Design review: a nanobody against the Aureobasidium cell wall protein PhiA

Target, PhiA: MKTTTIFTALAAALPAFAAPHARSTGDSFGGLAINSGSPIHLSAINANGNSFWLNKKTSSYCPNTTVTSCPDGKYTYFTGGNDTLSLNVEVPGGQRVYVAQDGSLGFTIPHGSVSGSQNVSYTGFNLRDSGIHLQFKGADWIAVPIGSAYKVFAAAAENAPKNGTGFSFRVGSVDATFGAWEYL

Starting nanobody: QVQLQESGGGLVQPGGSLRLSCAASGFTFSRFVMGWFRQAPGKEREFVAASAQSFGATNYADSVKGRFTISTDNAKNTVYLQMNSLNSGDTAVYYCAAVDIALARFEEGSPENYWGQGTQVTVSS

Computed backbone of the complex, before any changes:
């Protein structure tokens, strides 16, 4: 059926329609929550308050008096996905992404590590399905409602919450090289 | 600035098909969720379909699942809505919309929402 017709459009396989190219480490990408039929479907995964959220705006900082130009800062962009994950920022020292002991997804201050950080995981982040999905230790994510937003947790974490809505972290290529100077 | 222009509306028999197009300019698809809404006379505007093209993800209203297909052509900066098995309940003005992905939702009234002028679809015997 599809041998010489591998270029035939099929609706049943969304990734095949969307050009199934593998993403390399170092590519800049954004994230959307995928859970069709759920209120969190197609919600952006945004950095805010050293945590990650659905339905909450990205929080970022530009030191306007010392840096002549900053990226937009409205969008949360990532790089990595080959065991480690970082926010794609210009600030020296960078910002690493981690899973905390309570399972929440967090990020560091520049040059930093989380105080008492021996209880966090900086590794286990891998792009899967030819770079379409980001997973932590082979599992997907959990959205827990807090107010009008949802806090993001890794399902594979030992203390991951039992309540909440599961979702896949869908990866999307972005044109910008950096998302912000620094996420807050 | 984002500009959206719909085309392809018209009169169609029940059970027929129609393809709507939305030509977009002034933005990068990776920064937007593209979608279609519709408004029947005397009713509120309702969601039809959405595509986050750079993520390969789509969403459909229950009333159109299996009958309508949203798609994109990046080379033409165009979003399509293929509408099959049309019935009288599909009669409406169809609007193309673009929502900045930073907003996390495809909601009416957001400052980053952009709308086309609409194209009329009429399904009548």
């Amino acid at each position: 059926m599809k041998t010489t017709t591998i270029f035939t459009a099929l609706a049943a396989a969304l990734p095949a329609f969307a050009a199934p190219h593998a993403r390399s480490t170092g590519d800049s990408f954004g994230g959307l929550a995928i859970n069709s039929g759920s209120p969190i479907h197609l919600s952006a995964i945004n950095a805010n308050g050293n945590s990650f959220w659905l339905n909450k705006k990205t929080s970022s900082y530009c030191p306007n008096t010392t840096v002549t130009s900053c990226p937009d800062g409205k969008y949360t962009y990532f790089t990595g996905g080959n065991d480690t994950l970082s926010l794609n920022v210009e600030v020296p020292g960078g910002q690493r992404v981690y899973v905390a002991q309570d399972g929440s997804l967090g990020f560091t201050i520049p040059h930093g590590s989380v105080s008492g950080s021996q209880n966090v995981s900086y590794t286990g982040f891998n792009l899967r399905d030819s770079g379409i999905h980001l997973q932590f230790k082979g599992a997907d994510w959990i959205a827990v409602p807090i107010g009008s937003a949802y806090k993001v947790f890794a399902a594979a974490a030992e203390n991951a919450p039992k309540n909440g809505t599961g979702f896949s972290f869908r990866v999307g290529s972005v044109d910008a090289t950096f998302g912000a100077w620094e996420y807050l | 600035q984002v500009q959206l222009q719909e085309s392809g509306g018209g009169l169609v028999q029940p059970g027929g098909s129609l393809r709507l197009s939305c030509a977009a300019s002034g933005f990068t698809f990776s920064r937007f969720v593209m979608g279609w809404f519709r408004q029947a006379p005397g009713k509120e505007r309702e969601f039809v379909a959405a595509s986050a093209q750079s993520f390969g993800a789509t969403n459909y209203a229950d009333s159109v699942k299996g009958r309508f297909t949203i798609s994109t052509d990046n080379a033409k900066n165009t979003v399509y809505l293929q509408m099959n098995s049309l019935n009288s309940g599909d009669t409406a003005v169809y609007y193309c919309a673009a929502v900045d992905i930073a907003l996390a939702r495809f909601e009416e009234g957001s400052p980053e929402n952009y709308w086309g002028q609409g194209t009329q679809v009429t399904v009548s015997s």

The site combines target strand residues G30–L32, I34 and R170–S173 with loops around H41, N55–K57 and K74–Y77. The nanobody approaches it mainly through CDR2 and CDR3. Numbering is sequential along each chain, with no antibody scheme, and replacements are always in the binder. All structures and outcomes here are computed and may not match real binding.

Mutant 1. Relative to the starting design, F55L+N59S+I101V is predicted to disfavor complex formation. The binder adopts a different pose. In CDR2, L55 still lies against target G30–L32 and G172 but loses the contacts F55 makes with R170 and V171, hydrogen bonding through the backbone to target Y77 instead. S59 leaves target H41 for A16 and F17, and V101 in CDR3 trades target Y75 for L42.

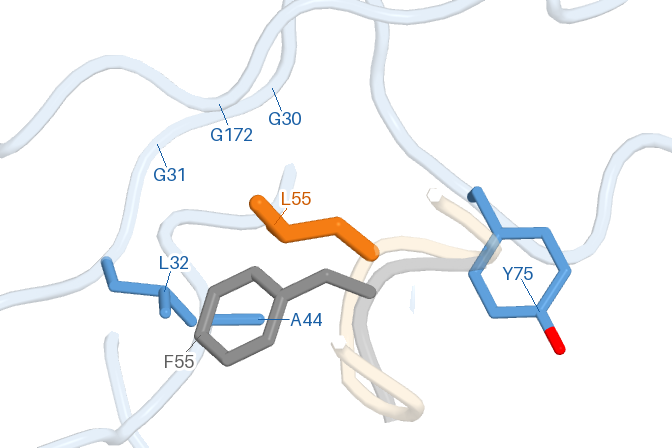
F55L near target G30–L32 and G172, with the old binder overlaid on the new pose, the old side chain gray, the new one orange and target residues blue. Only one of the repeated predictions is pictured each time, with dashes for its possible hydrogen bonds; the text goes by what most predictions agree on, which may be fewer bonds.

Mutant 2. Status of R31Q+T58L+D100I: predicted affinity is greatly diminished, and no reliable pose emerges. Two salt bridges become impossible, from R31 in CDR1 to target D72 and from D100 in CDR3 to target K74. Isoleucine also cannot reproduce the aspartate's hydrogen bond to target Y75.

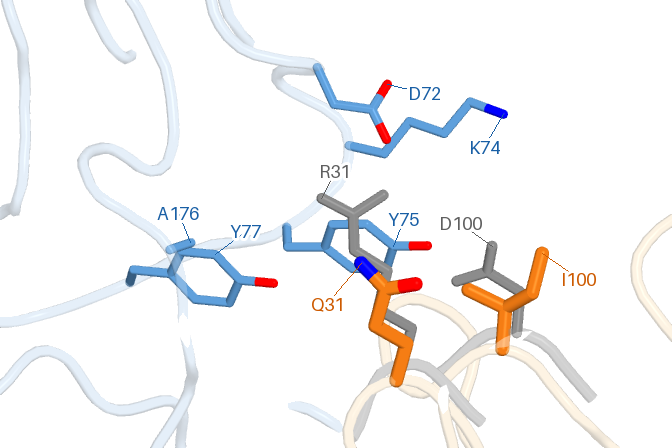
D100I and R31Q with target D72, K74 and Y75.

Mutant 3. Binding after T58S+A102D+A104F is predicted to be much weaker, with the binder's placement uncertain. In the running best, A102 rests against target K74 and Y75, and A104 against target S43 and A44. Adding charge and bulk at these close CDR3 contacts may disturb the fit.

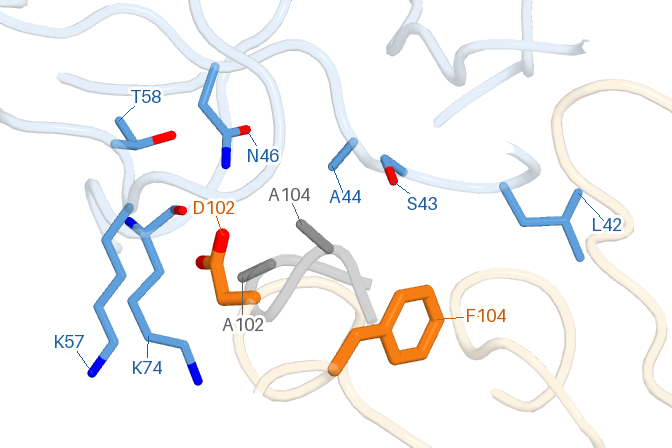
A104F and A102D, overlaid on the earlier pose, with target S43, A44 and K74.

Mutant 4. Outcome of S54K+D100T+A104Y: the modelled complex is strongly destabilized and has no dependable pose. S54 only grazes target V171–S173, so it has little to lose. Threonine at 100 lacks the charge to pair with target K74, a plausible cause, though the new lysine and tyrosine could contribute.

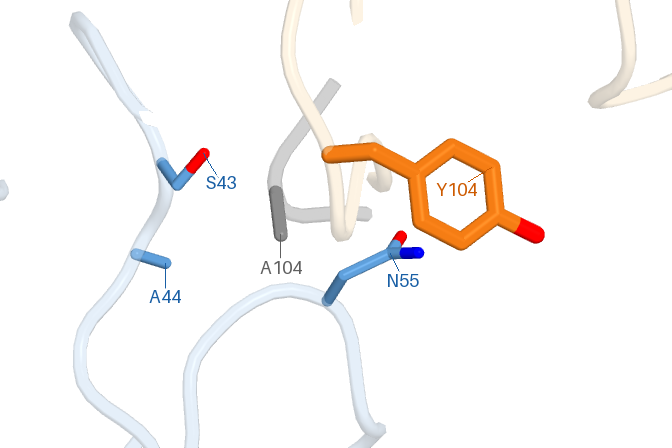
A104Y, overlaid on the earlier pose, with target S43, A44 and N55.

Mutant 5. If you make F55L+T58S+A102P, predicted binding drops sharply. The binder docks differently, with L55 retaining only target G30 and L32 from the phenylalanine's patch. S58 loses the backbone hydrogen bond to target H41, and P102 leaves target K74 and Y75 for a backbone hydrogen bond to R170.

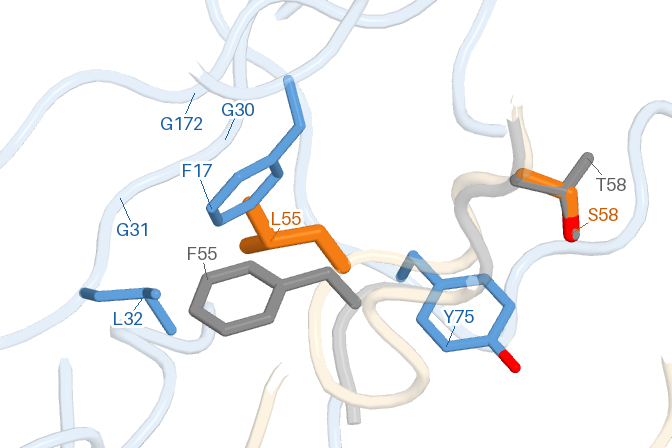
F55L and T58S near target G30–L32 and G172, with the old binder overlaid on the new pose.

Mutant 6. Predicted binding strength for R31N+S54R+R105K is higher, and this becomes the running best. R54 reaches much farther than serine, lying along target G172 and V174 and hydrogen bonding to the S173 backbone. K105 switches from target N55 to the P39 backbone. N31 stays against target Y75 without the D72 salt bridge, and I101 draws back from target L32 and Y75. The new R54 contacts may outweigh these losses, but no replacement is tested alone.

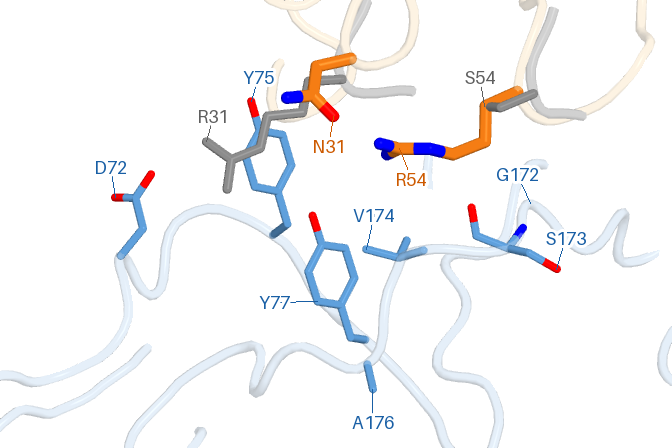
S54R and R31N with target D72, Y75 and G172–V174.

Mutant 7. Relative to the running best, A52I is predicted to strongly disfavor complex formation. Alanine at this CDR2 position just brushes target L32, whereas isoleucine presses against it. Binder F47 gains contact with target H41 and L42, and N31 a hydrogen bond to target Y75. However, F55 loses its hold on target R170, and R54 comes off target G172. The extra bulk probably levers CDR2 away from that strand.

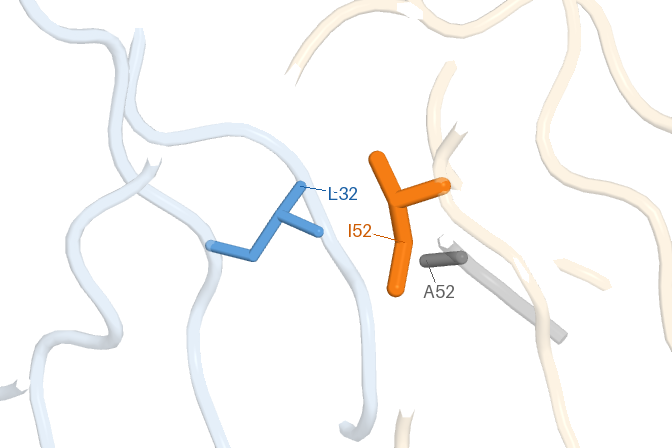
A52I beside target L32.

Mutant 8. Status of N31R+A52V+F55L: predicted affinity is far below the running best, with no convincing pose. Restoring R31 does not compensate for the CDR2 changes. Valine may crowd target L32 as isoleucine appears to, while leucine removes the flat ring that covers the target's glycines.

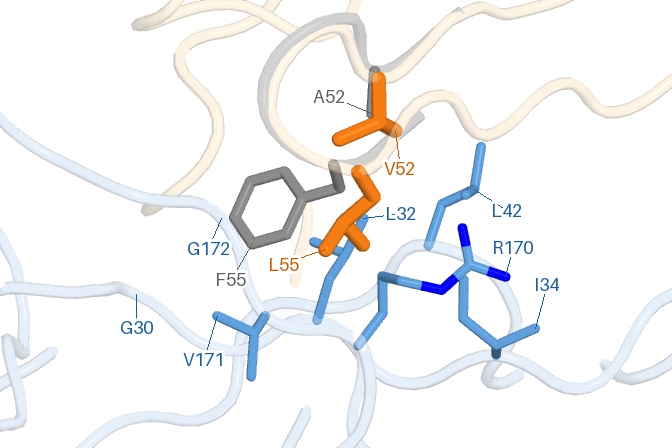
F55L and A52V, overlaid on the earlier pose, with target G30, L32 and R170–G172.

Mutant 9. Binding after F55I+D100Y+I101V is expected to be much weaker, and the pose is unresolved. I101 has only a glancing contact with target A44 at this stage. The likelier causes are the loss of the F55 ring and of the D100 charge facing target K74.

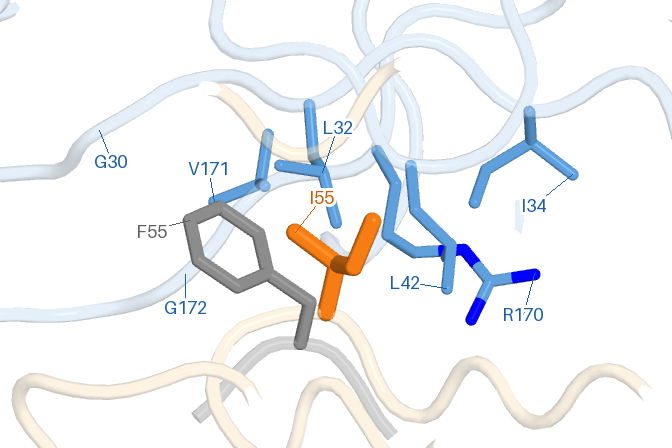
F55I, overlaid on the earlier pose, with target G30, L32 and R170–G172.

Mutant 10. Outcome of G56E+D100W+L103W: the predicted complex is much less stable and cannot be placed reliably. G56 hydrogen bonds through its backbone to target R170, and a glutamate that might attract that arginine brings no rescue. The tryptophans remove the salt bridge to target K74 and add bulk where L103 skims target K57.

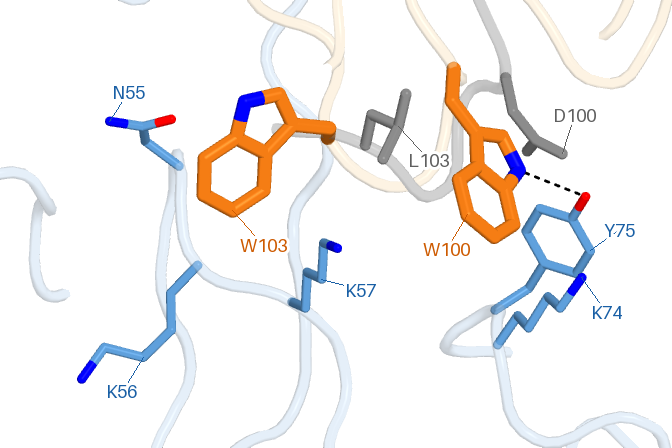
D100W and L103W with target N55–K57, K74 and Y75.

Mutant 11. If you make A104Y alone, predicted binding goes up, and the tyrosine is carried forward. Its own contacts do not explain this: A104 rests on target N55, while Y104 merely grazes target S43 and N55. The benefit may be indirect, since I101 returns to target L32 and Y75, and L103 settles against target K57. This suggests that mutant 4 suffers from its other replacements, although its background differs.

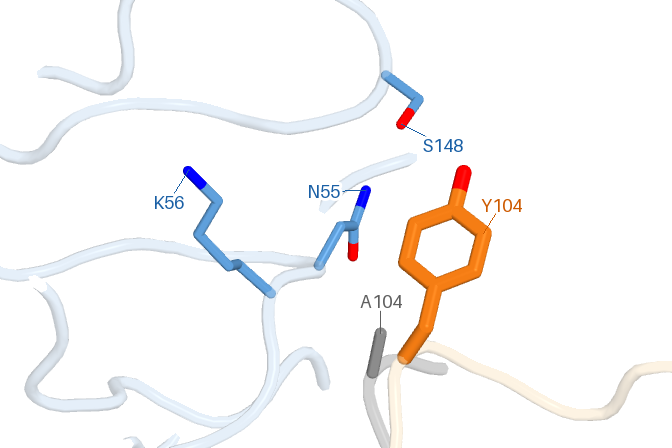
A104Y with target N55, K56 and S148.

Mutant 12. Predicted binding strength for R54A+D100L+A102Y is far lower than for the running best, and no credible pose remains. Alanine cannot match the reach of R54 along target G172–V174, and leucine cannot pair with target K74. Tyrosine may also be too large for position 102, which lies against target K74 and Y75 and hydrogen bonds through the backbone to N46.

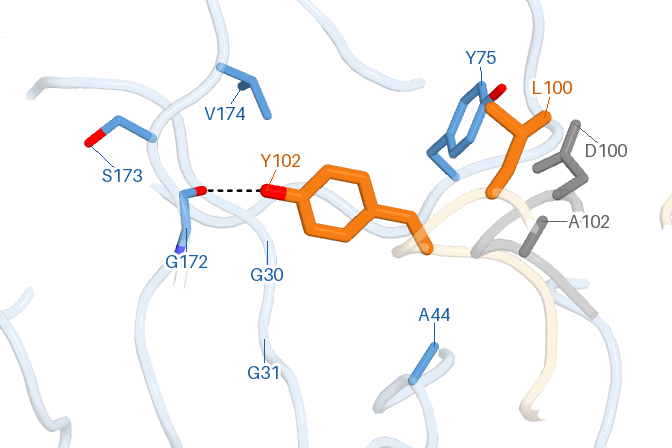
A102Y and D100L with target A44, Y75 and G172–V174.

Mutant 13. Relative to the running best, G56Y+D100G+Y104A is expected to strongly disfavor complex formation, leaving the binder without a trustworthy placement. It reverses the favorable change at 104, deletes the carboxylate facing target K74 and Y75, and puts a large ring beside the backbone hydrogen bond to target R170. Their effects cannot be separated.

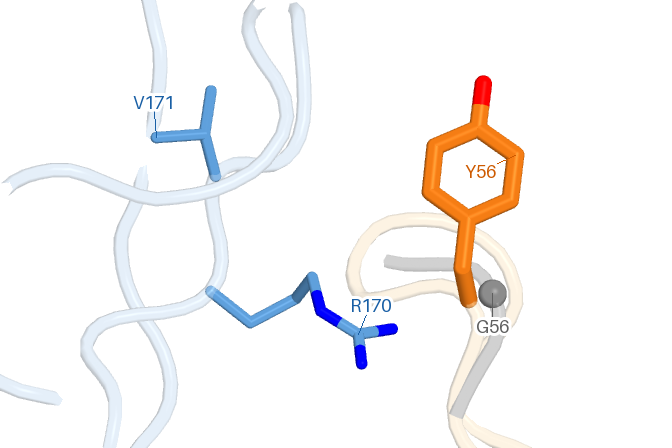
G56Y, overlaid on the earlier pose, with target R170 and V171.

Mutant 14. Status of A52I, now with Y104 present: predicted affinity is again greatly diminished. I52 presses on target L32 and the pose shifts. F47 again meets target H41 and L42, and R54 finds a hydrogen bond to target Y77, but the F55 contacts with target R170 and the R54 contact with target G172 disappear. The repeat suggests that the gap at 52 is better left unfilled.

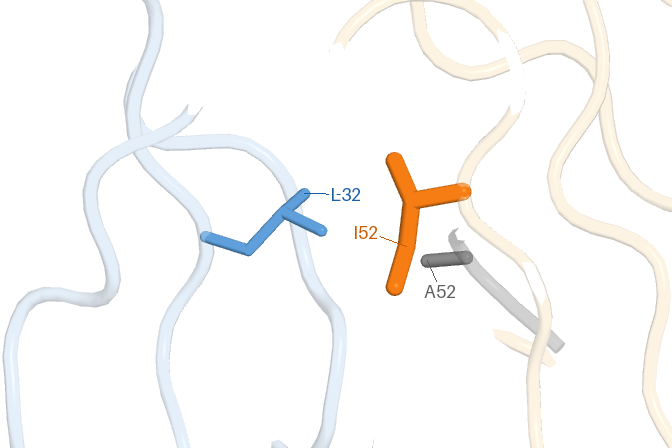
A52I beside target L32.

Mutant 15. Binding after G56S+F106L+E112Y is predicted to be stronger, making this the running best. Serine is small and preserves the backbone hydrogen bond to target R170. In CDR3, F106 has no consistent target contact, but L106 lies against target N55–K57, where the lysines' hydrocarbon stems could suit a leucine. L103 leaves target K57, and Y112 gives up the E112 salt bridge to it without finding a stable partner. L106 is a plausible source of the gain, though it is not isolated.

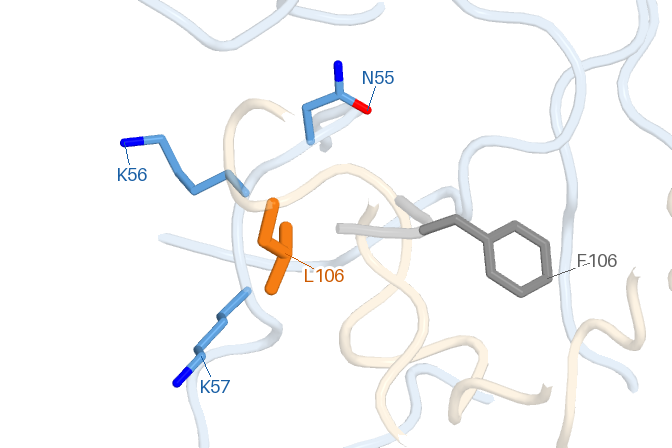
F106L with target N55–K57, the old binder overlaid on the new pose.

Mutant 16. Outcome of R54F+F55W+Y104Q: the computed complex is severely destabilized, with no well-defined pose. Phenylalanine cannot supply the R54 hydrogen bond to target S173, and tryptophan, though aromatic, may overfill the F55 site. Glutamine replaces a tyrosine that now rests against target L42.

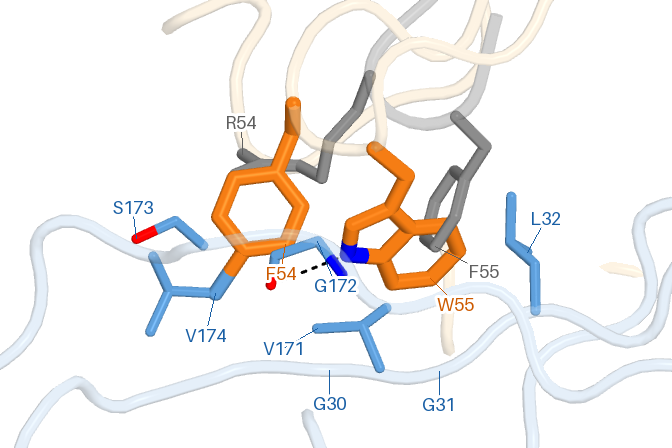
F55W and R54F with target G30–L32 and V171–V174.

Mutant 17. If you make F55I+S56Y+T58D, predicted binding falls steeply and the pose becomes uncertain. All three are CDR2 positions with backbone hydrogen bonds, 55 and 56 to target R170 and 58 to target H41. Such bonds depend on the loop's position, which these differently shaped side chains may alter.

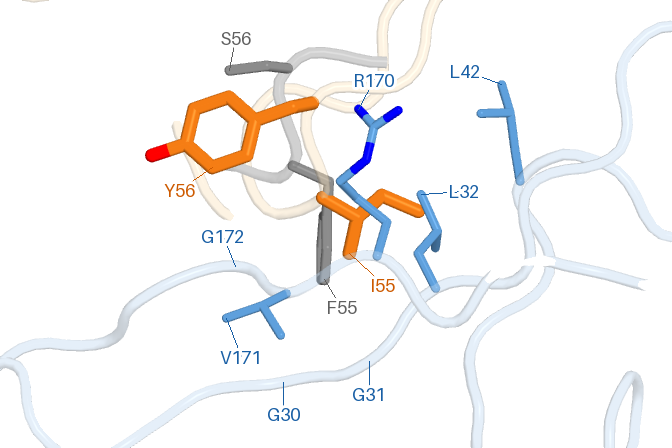
F55I and S56Y, overlaid on the earlier pose, with target G30–L32 and R170–G172.

Mutant 18. Predicted binding strength for A57G+N59P+L106P is much lower than for the running best, without a reliable pose. A57 lightly touches target L32, I34, L42 and R170, N59 rests on target H41, and L106 on target N55–K57. Glycine loosens the backbone while proline constrains it, so both binder loops may change shape.

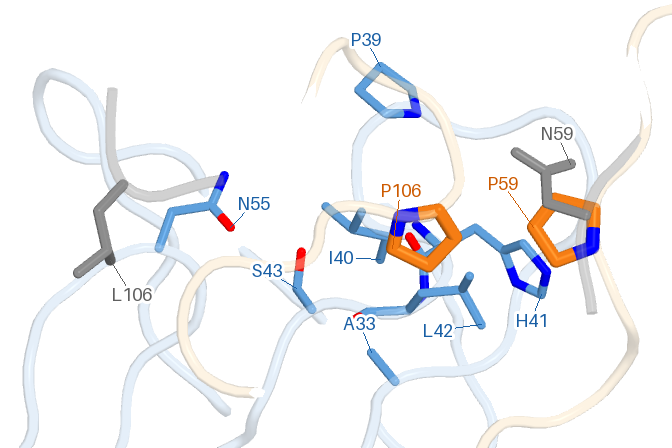
L106P and N59P, overlaid on the earlier pose, with target P39–S43 and N55.

The best design overall is mutant 15, which differs from the start by R31N+S54R+G56S+A104Y+R105K+F106L+E112Y. It is predicted to bind far better than the starting nanobody, and its interface is modelled with confidence.

Final nanobody: QVQLQESGGGLVQPGGSLRLSCAASGFTFSNFVMGWFRQAPGKEREFVAASAQRFSATNYADSVKGRFTISTDNAKNTVYLQMNSLNSGDTAVYYCAAVDIALYKLEEGSPYNYWGQGTQVTVSS

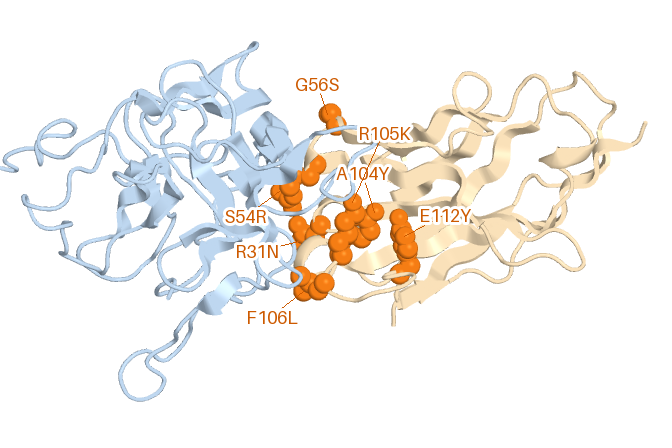
The whole final complex, with the target pale blue, the binder pale orange and side chains that differ from the start as orange spheres.

Against PhiA, the predictions favor a CDR2 seated closely on the target strands. That means phenylalanine at 55 over target G30–L32 and R170–G172, probably because glycines leave a flat surface for the ring. They also favor a long hydrogen bond donor, arginine, at 54, small residues at 52 and 56, and T58 and N59 against target H41.

In CDR3, they favor aspartate at 100 for target K74 and Y75, with I101 against target L32 and Y75 and a compact A102 alongside. Tyrosine at 104 is the one gain shown in isolation. K105 donates hydrogen bonds to the target backbone at P39 and H41, and L106 covers target N55–K57. The salt bridges from binder positions 31 and 112 appear dispensable.

The clearest thing to avoid is extra bulk at 52. Every mutant that replaces F55 or D100 is also predicted to bind worse, as are those with large residues at 56 or prolines at interface positions, although these changes always come in combination, so their individual costs remain inferred.